How can a small antibody domain grip a surface that mixes oily side chains, which favor burial, with charged and polar groups, which need water or a hydrogen-bond partner? That is the problem posed by this site of strands and loops on the target, Fibronectin-binding A from commelinids.

The target sequence, possibly a single domain of the protein: MNTADVAAEVKCLRRLIGMRCANVYDITPKTYLFKLMNSSGITESGESEKVLLLMESGVRLHTTQYVRDKNTTPSGFTLKLRKHIRTRRLEDVRQLGYDRIILFQFGLGSNAHFVILELYAQGNILLTDSDFNVMTLLRSHRLL

The starting binder, a nanobody: EVQLVESGGGLVQAGGSLRLSCVASGITHGLLFMAWYRQPPGNERDWVATILVELLSYADSVKGRFTVSRDNAKNTLYLQMNSLEPEDTATYYCWDLFALIWGQGTLVTVSS

A model of the two together, with the target as the first chain:
Amino acid sequence: MNTADVAAEVKCLRRLIGMRCANVYDITPKTYLFKLMNSSGITESGESEKVLLLMESGVRLHTTQYVRDKNTTPSGFTLKLRKHIRTRRLEDVRQLGYDRIILFQFGLGSNAHFVILELYAQGNILLTDSDFNVMTLLRSHRLL
Amino acid sequence: EVQLVESGGGLVQAGGSLRLSCVASGITHGLLFMAWYRQPPGNERDWVATILVELLSYADSVKGRFTVSRDNAKNTLYLQMNSLEPEDTATYYCWDLFALIWGQGTLVTVSS
Repeated sequence: MNTADVAAEVKCLRRLIGMRCANVYDITPKTYLFKLMNSSGITESGESEKVLLLMESGVRLHTTQYVRDKNTTPSGFTLKLRKHIRTRRLEDVRQLGYDRIILFQFGLGSNAHFVILELYAQGNILLTDSDFNVMTLLRSHRLL
Repeated sequence: EVQLVESGGGLVQAGGSLRLSCVASGITHGLLFMAWYRQPPGNERDWVATILVELLSYADSVKGRFTVSRDNAKNTLYLQMNSLEPEDTATYYCWDLFALIWGQGTLVTVSS
């Protein structure tokens, strides 16, 4: 995805603000599926409204209709994400700069957590606390 | 309001070194979301390096030669440029990814 594709996708994904993270699944070492649920109600079919958000580090970000029937054994990264963002409301989605970097805010105040996605080069996904201390990440070879 | 001021540019011979500074004011994120870009004469701005929280990323053309650091007490971002080449000649800009603010730039000229 180029920077214009990212801008357009983020604009669309802002419609998901207000949904809660029900679960996170790893598909591959670089690909993660976030199950979001609408907290406000049930669809006309009697099911809770849900959205599946796919993040592939360095590659893509989009919603999907594809549902995996079974999880593999979740990675340590997936378990860390579940621990901190599951049940939390998605509060913001924004592109950082005019770059291929997207920030997702889950929760508010001191309990907020951020998921930061890089869509360039080999990519990365970071989890931070409300003060932006890194709690876990996919690729650690770049150190400050 | 965020303001960024770059300095430290100048004329240097190939193989030389320079350290650029970017002094920030009004920053609310502690220099956690910053980048360096450069614009060679007659060309578009090229990405040089990104700070994303604790992580640094560098363009392949500068890896091993350029190093980013920061001094939060001085609200200053640094770009240490070593083993400079004529192709590194450009105006260098710091960029706040959160506030969407550019500095005014500092010119680096590398002579052979």

Every structure and every effect on binding described here is a computer prediction, and none is a measurement. Residues are numbered sequentially along each chain, without an antibody numbering scheme.

The nanobody begins with its binding loops, CDR1, CDR2 and CDR3, all touching the target. Each round makes replacements in the template, meaning the best binder so far, and only a variant that ranks higher takes its place.

## Round 1: positions 97 and 98

Problem: What follows from changing leucine 97 to phenylalanine and phenylalanine 98 to serine in CDR3?

Solution: Predicted binding is far weaker. In the template, Leu97 rests against target Leu96, Gly97 and Asp99, while binder Phe98 covers target Arg94 and Leu96. The variant cannot be placed reliably, so its contacts are unknown, and neither replacement can be singled out.

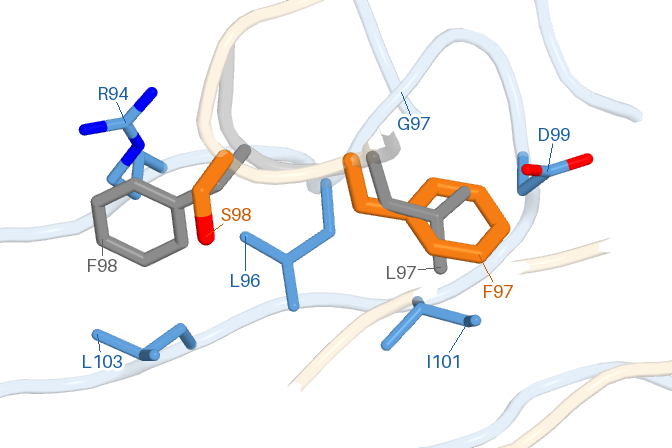
Leucine 97 to phenylalanine and phenylalanine 98 to serine, overlaid on the earlier pose near target Arg94, Leu96 and Gly97, with old side chains gray, new ones orange and target residues blue. Throughout, dashed lines are the polar contacts of just the one model drawn; some don't hold up in repeat predictions, and the text doesn't count them.

## Round 2: position 55

Problem: How does leucine 55 to tyrosine, in CDR2, fare?

Solution: The variant ranks far lower. Leu55 lies against target Leu126 and Leu137, an aliphatic match, whereas tyrosine yields no dependable pose. Its rigid ring and hydroxyl probably suit this spot poorly.

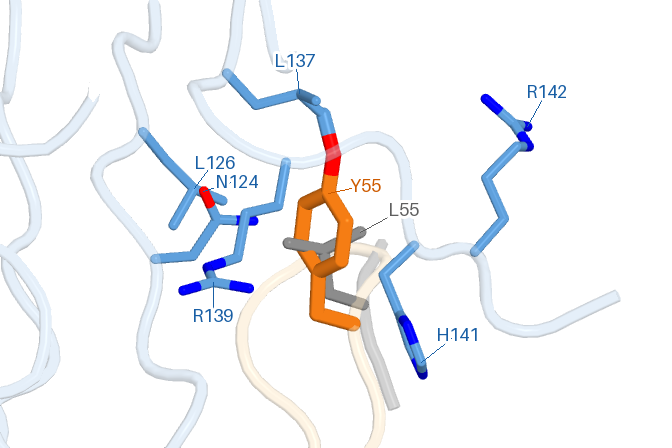
Leucine 55 to tyrosine, beside target Asn124, Leu126 and Leu137.

## Round 3: positions 33 and 95

Problem: What is the effect of phenylalanine 33 to aspartate in CDR1, with tryptophan 95 to glutamate in CDR3?

Solution: Predicted affinity is much lower. Phe33 meets target Leu96, Ile116 and Phe132, and binder Trp95 leans on target Gly97 and Tyr98. The variant's placement is uncertain, but carboxylates are costly to strip of water and are likely poor substitutes for these rings.

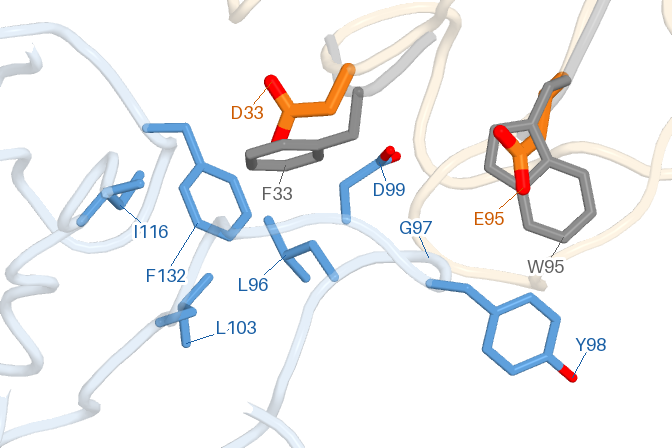
Phenylalanine 33 to aspartate and tryptophan 95 to glutamate, overlaid on the earlier pose near target Leu96, Tyr98, Ile116 and Phe132.

## Round 4: position 54

Problem: Where does glutamate 54 to isoleucine, in CDR2, leave the design?

Solution: It is predicted to bind better, and Ile54 enters the template. Glu54 touches target Val134 and shares a backbone hydrogen bond with target Leu144. Isoleucine keeps the valine contact and reaches target Leu143. A nonpolar side chain between nonpolar neighbors apparently outweighs losing both the backbone bond and the contact of binder Trp47 with target Tyr120.

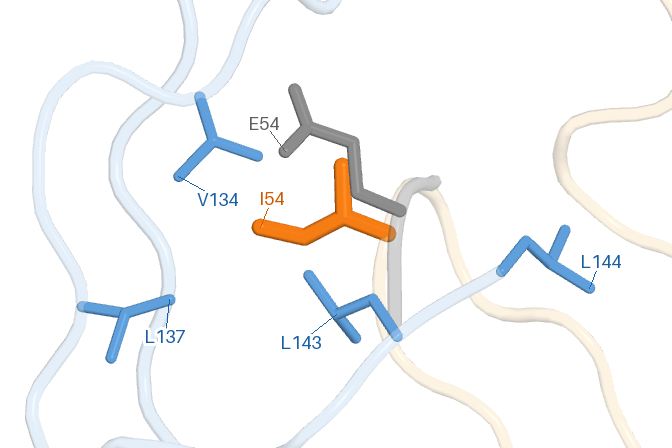
Glutamate 54 to isoleucine, with target Val134, Leu143 and Leu144.

## Round 5: positions 32 and 33

Problem: CDR1 receives leucine 32 to tyrosine and phenylalanine 33 to tyrosine. What results?

Solution: The design is predicted to bind far worse. Both original residues touch target Phe132, and neither tyrosine does. Tyr32 finds no consistent partner, while Tyr33 hydrogen-bonds to target Glu118. The nanobody also shifts, and its Val53 and Ile54 leave target Val134. New polar bonds, including one from binder Thr50 to target Asp99, seem not to repay the disturbed packing.

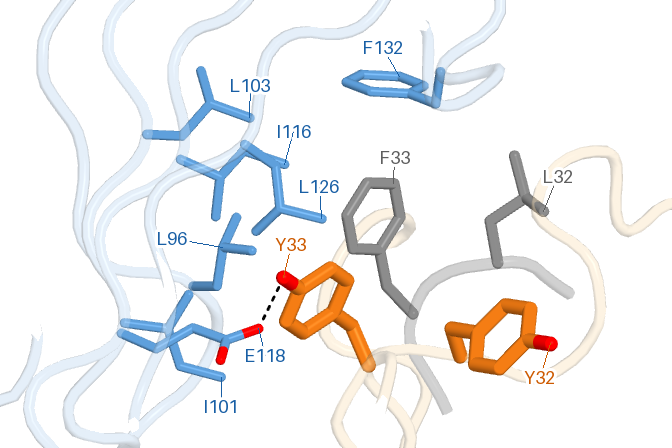
Leucine 32 to tyrosine and phenylalanine 33 to tyrosine, with target Leu96, Glu118 and Phe132.

## Round 6: positions 97 and 100

Problem: How does CDR3 respond to leucine 97 to histidine plus leucine 100 to tryptophan?

Solution: The pair ranks far lower. Both leucines touch target Gly97, with Leu97 also bonding to it backbone to backbone. No trustworthy arrangement emerges for the variant. Polarity at 97 or bulk at 100 might upset this close approach.

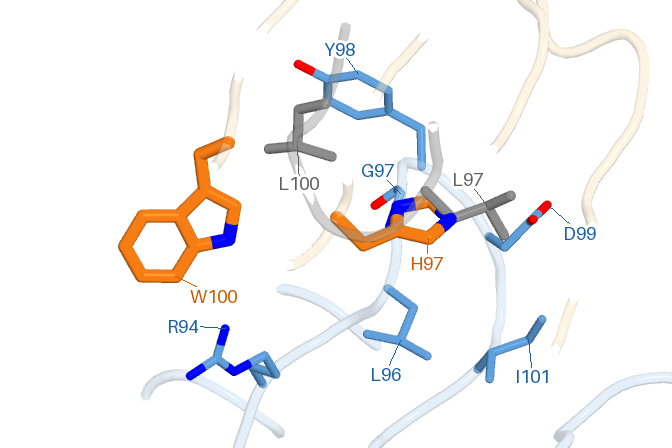
Leucine 97 to histidine and leucine 100 to tryptophan, near target Leu96, Gly97 and Tyr98.

## Round 7: positions 51 and 56

Problem: What do isoleucine 51 to aspartate and leucine 56 to phenylalanine do in CDR2?

Solution: They make predicted binding much weaker. Both original side chains contact target Leu144, and the variant has no convincing pose. A charge beside that leucine could be costly, as could a larger ring, but this round cannot separate them.

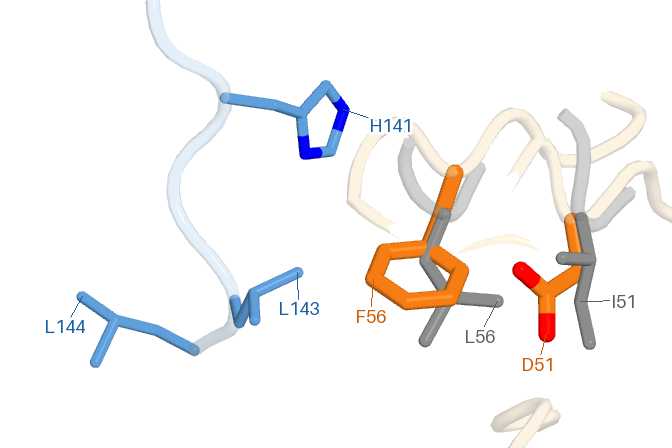
Isoleucine 51 to aspartate and leucine 56 to phenylalanine, with target His141, Leu143 and Leu144.

## Round 8: positions 55 and 56

Problem: Suppose leucine 55 to asparagine accompanies leucine 56 to phenylalanine. What is expected?

Solution: Predicted affinity is far lower. In the current template, Leu55 sits against target Asn124, Leu126 and His141, and binder Leu56 against target Leu144. The new contacts cannot be established. Asparagine may supply too little nonpolar surface, although Phe56, shared with round 7, is also a suspect.

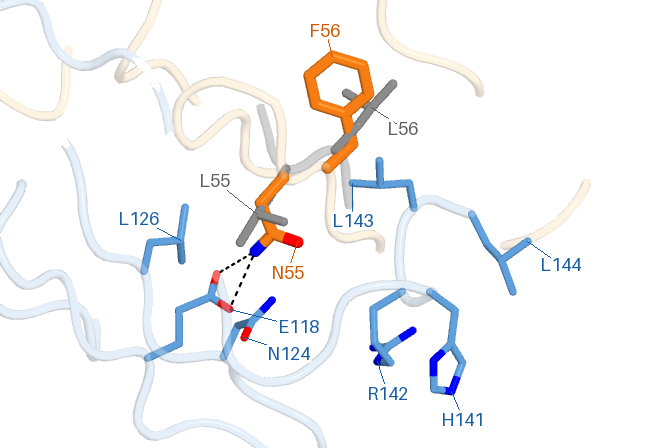
Leucine 55 to asparagine and leucine 56 to phenylalanine, near target Asn124, Leu126, His141 and Leu144.

## Round 9: positions 52 and 54

Problem: How does the design rank with leucine 52 to isoleucine and isoleucine 54 to glycine in CDR2?

Solution: It ranks lower. Leu52 spans target Ile101, Ile116 and Glu118, but isoleucine, which branches closer to the backbone, retains only Ile101. Gly54 makes a backbone bond to target Leu144 yet has no side chain for target Val134 and Leu143. Thinner packing at either position could explain the decline.

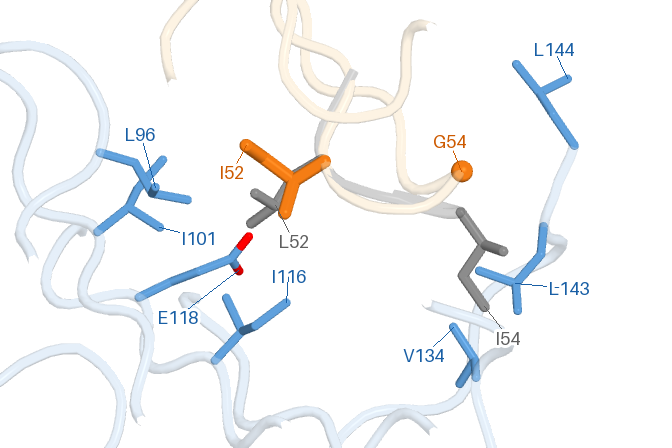
Leucine 52 to isoleucine and isoleucine 54 to glycine, with target Ile101, Ile116, Val134 and Leu143.

## Round 10: position 54

Problem: What does isoleucine 54 to threonine do on its own?

Solution: Predicted binding is weaker. Threonine branches like isoleucine but is smaller and polar. It forms the backbone bond to target Leu144 and gives up target Val134 and Leu143, supporting the inference that nonpolar contact matters more here than that bond.

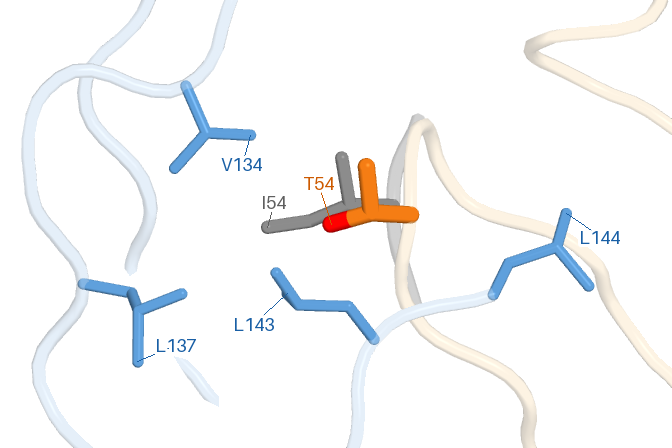
Isoleucine 54 to threonine, beside target Val134, Leu143 and Leu144.

## Round 11: positions 54 and 99

Problem: What comes of isoleucine 54 to glutamate in CDR2, with alanine 99 to glycine in CDR3?

Solution: The variant is predicted to bind much worse. It has no reliable pose and lacks the isoleucine that meets target Val134 and Leu143. Binder Ala99 has no lasting target contact, but the drop exceeds a simple reversal of round 4, so glycine may add harm by loosening CDR3.

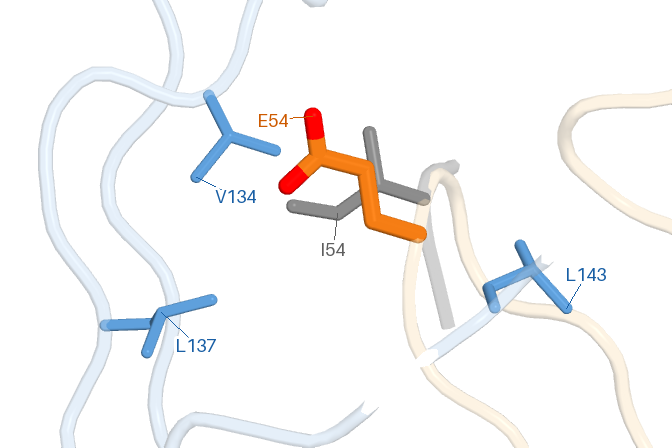
Isoleucine 54 to glutamate, near target Val134, Leu137 and Leu143.

## Round 12: position 32

Problem: How does leucine 32 to lysine, in CDR1, compare with the template?

Solution: Predicted affinity is higher, so Lys32 is carried forward. Leucine simply touches target Phe132. Lysine preserves that contact and adds hydrogen bonds to target Asn133 and the backbone of Asp131 and Phe132. Its hydrocarbon stem and charged tip plausibly serve both sides of this loop's chemistry. Binder His29 also gains contact with target Phe132, and binder Ile54 with target Leu137.

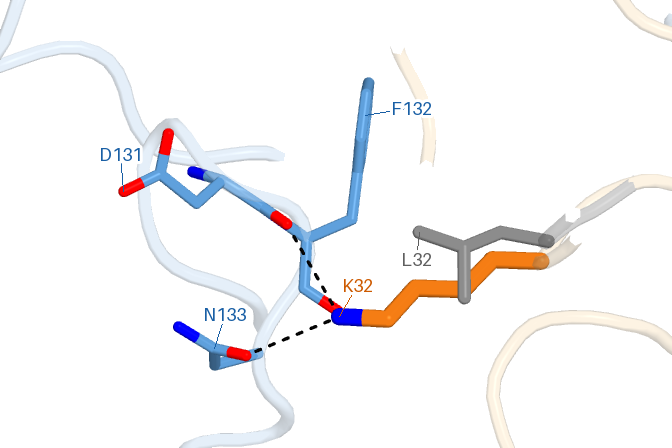
Leucine 32 to lysine, with target Asp131, Phe132 and Asn133.

## Round 13: positions 33 and 97

Problem: What happens with phenylalanine 33 to tryptophan in CDR1 and leucine 97 to phenylalanine in CDR3?

Solution: This combination ranks far lower. Phe33 and Leu97 converge on target Leu96, so enlarging both may crowd it. With the variant's position unresolved, contacts cannot confirm that explanation.

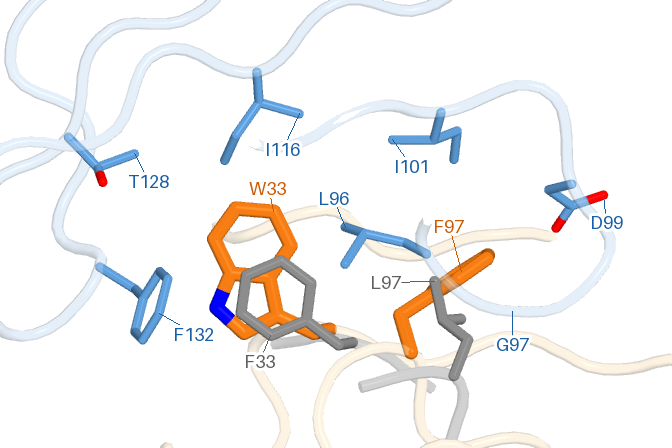
Phenylalanine 33 to tryptophan and leucine 97 to phenylalanine, near target Leu96, Gly97, Ile116 and Phe132.

## Round 14: positions 97 and 100

Problem: CDR3 takes leucine 97 to tyrosine and leucine 100 to serine. How does it fare?

Solution: The design is predicted to bind worse. Tyr97 keeps the backbone bond to target Gly97, reaches target Ile101 and hydrogen-bonds to target Asp99, so a ring can fit here. Ser100, however, only grazes target Gly97, where leucine rests against it. That loss may contribute, though neither replacement is tested alone.

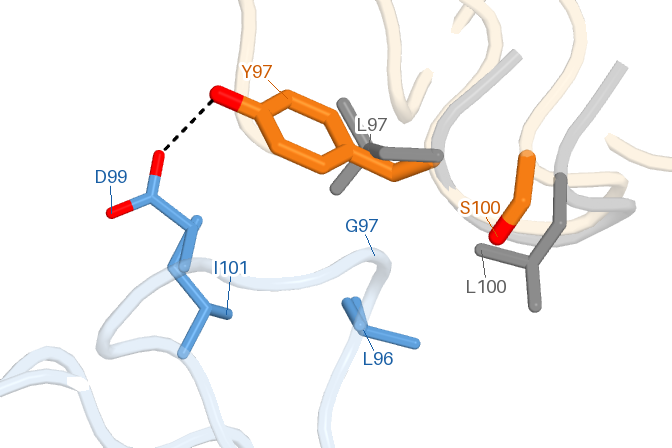
Leucine 97 to tyrosine and leucine 100 to serine, with target Gly97, Asp99 and Ile101.

## Round 15: positions 51 and 98

Problem: What is the result of isoleucine 51 to leucine in CDR2 and phenylalanine 98 to asparagine in CDR3?

Solution: Predicted binding is far weaker. Leu51 maintains the contact with target Leu144. Asn98 still hydrogen-bonds to target Arg94 but loses the ring's contact with target Phe132. The missing aromatic surface is a plausible cause, although an effect of Leu51 cannot be excluded.

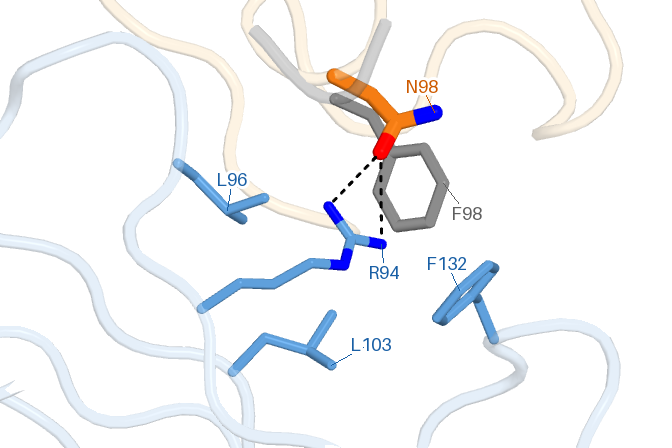
Phenylalanine 98 to asparagine, beside target Arg94, Leu103 and Phe132.

## Round 16: position 30

Problem: What does glycine 30 to lysine do in CDR1?

Solution: Predicted affinity is essentially unchanged, and the template keeps glycine. Neither residue engages the target consistently. The backbone of binder Phe98 loses its hydrogen bond to target Arg94, at no evident cost.

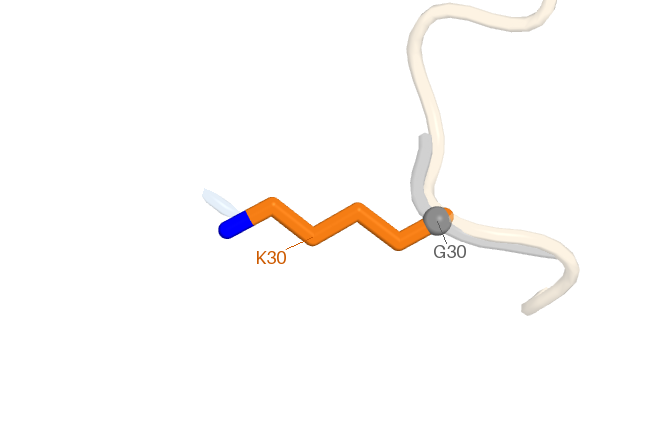
Glycine 30 to lysine, with no target residue near enough to draw.

## Round 17: positions 30 and 100

Problem: What if glycine 30 to lysine is combined with leucine 100 to arginine in CDR3?

Solution: The variant ranks higher, and both replacements are kept. Lys30 now forms a salt bridge with target Asp131. Where leucine only touches target Gly97, Arg100 lies along target Gly97 and Tyr98 and hydrogen-bonds to the backbone of Gln95 and Gly97. These gains apparently outweigh binder Lys32 losing its bond to target Asp131, and binder Phe98 losing its bond to target Arg94 and its contact with Phe132. Since Lys30 alone is neutral, arginine seems to supply the gain, by itself or jointly with the lysine.

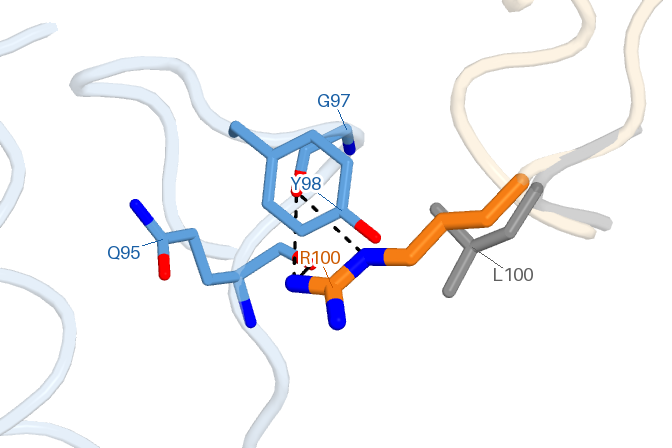
Leucine 100 to arginine, with target Gln95, Gly97 and Tyr98.

## What the predictions favor

The best design comes from round 17 and is predicted to bind far better than the start. It carries glycine 30 to lysine, leucine 32 to lysine, glutamate 54 to isoleucine and leucine 100 to arginine.

Its sequence: EVQLVESGGGLVQAGGSLRLSCVASGITHKLKFMAWYRQPPGNERDWVATILVILLSYADSVKGRFTVSRDNAKNTLYLQMNSLEPEDTATYYCWDLFARIWGQGTLVTVSS

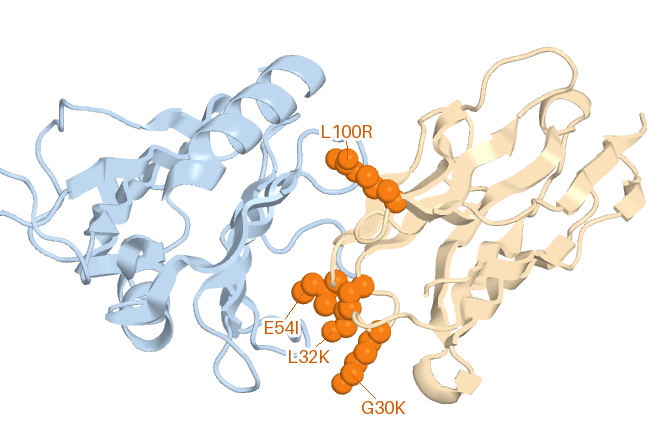
The whole final complex, with the target pale blue, the binder pale orange and side chains that differ from the start as orange spheres.

The predictions favor a closely fitted nonpolar center. Binder Phe33 covers target Leu96, Leu103, Ile116 and Phe132, while aliphatic residues at binder positions 52 to 56 meet target Ile101, Leu126, Val134 and the terminal leucines. Single replacements support isoleucine at 54 and leucine at 55. The case for keeping binder Phe33, Leu52, Leu56, Trp95, Leu97 and Phe98 rests on their contacts and on paired changes.

Around that center, the predictions favor long, positively charged side chains that can both pack and donate hydrogen bonds to target loops: lysine at 32 and arginine at 100, possibly helped by a salt bridge from lysine at 30. They disfavor variants that put acidic or small polar residues on the nonpolar patches, introduce bulkier rings, or gain a hydrogen bond at the expense of packing.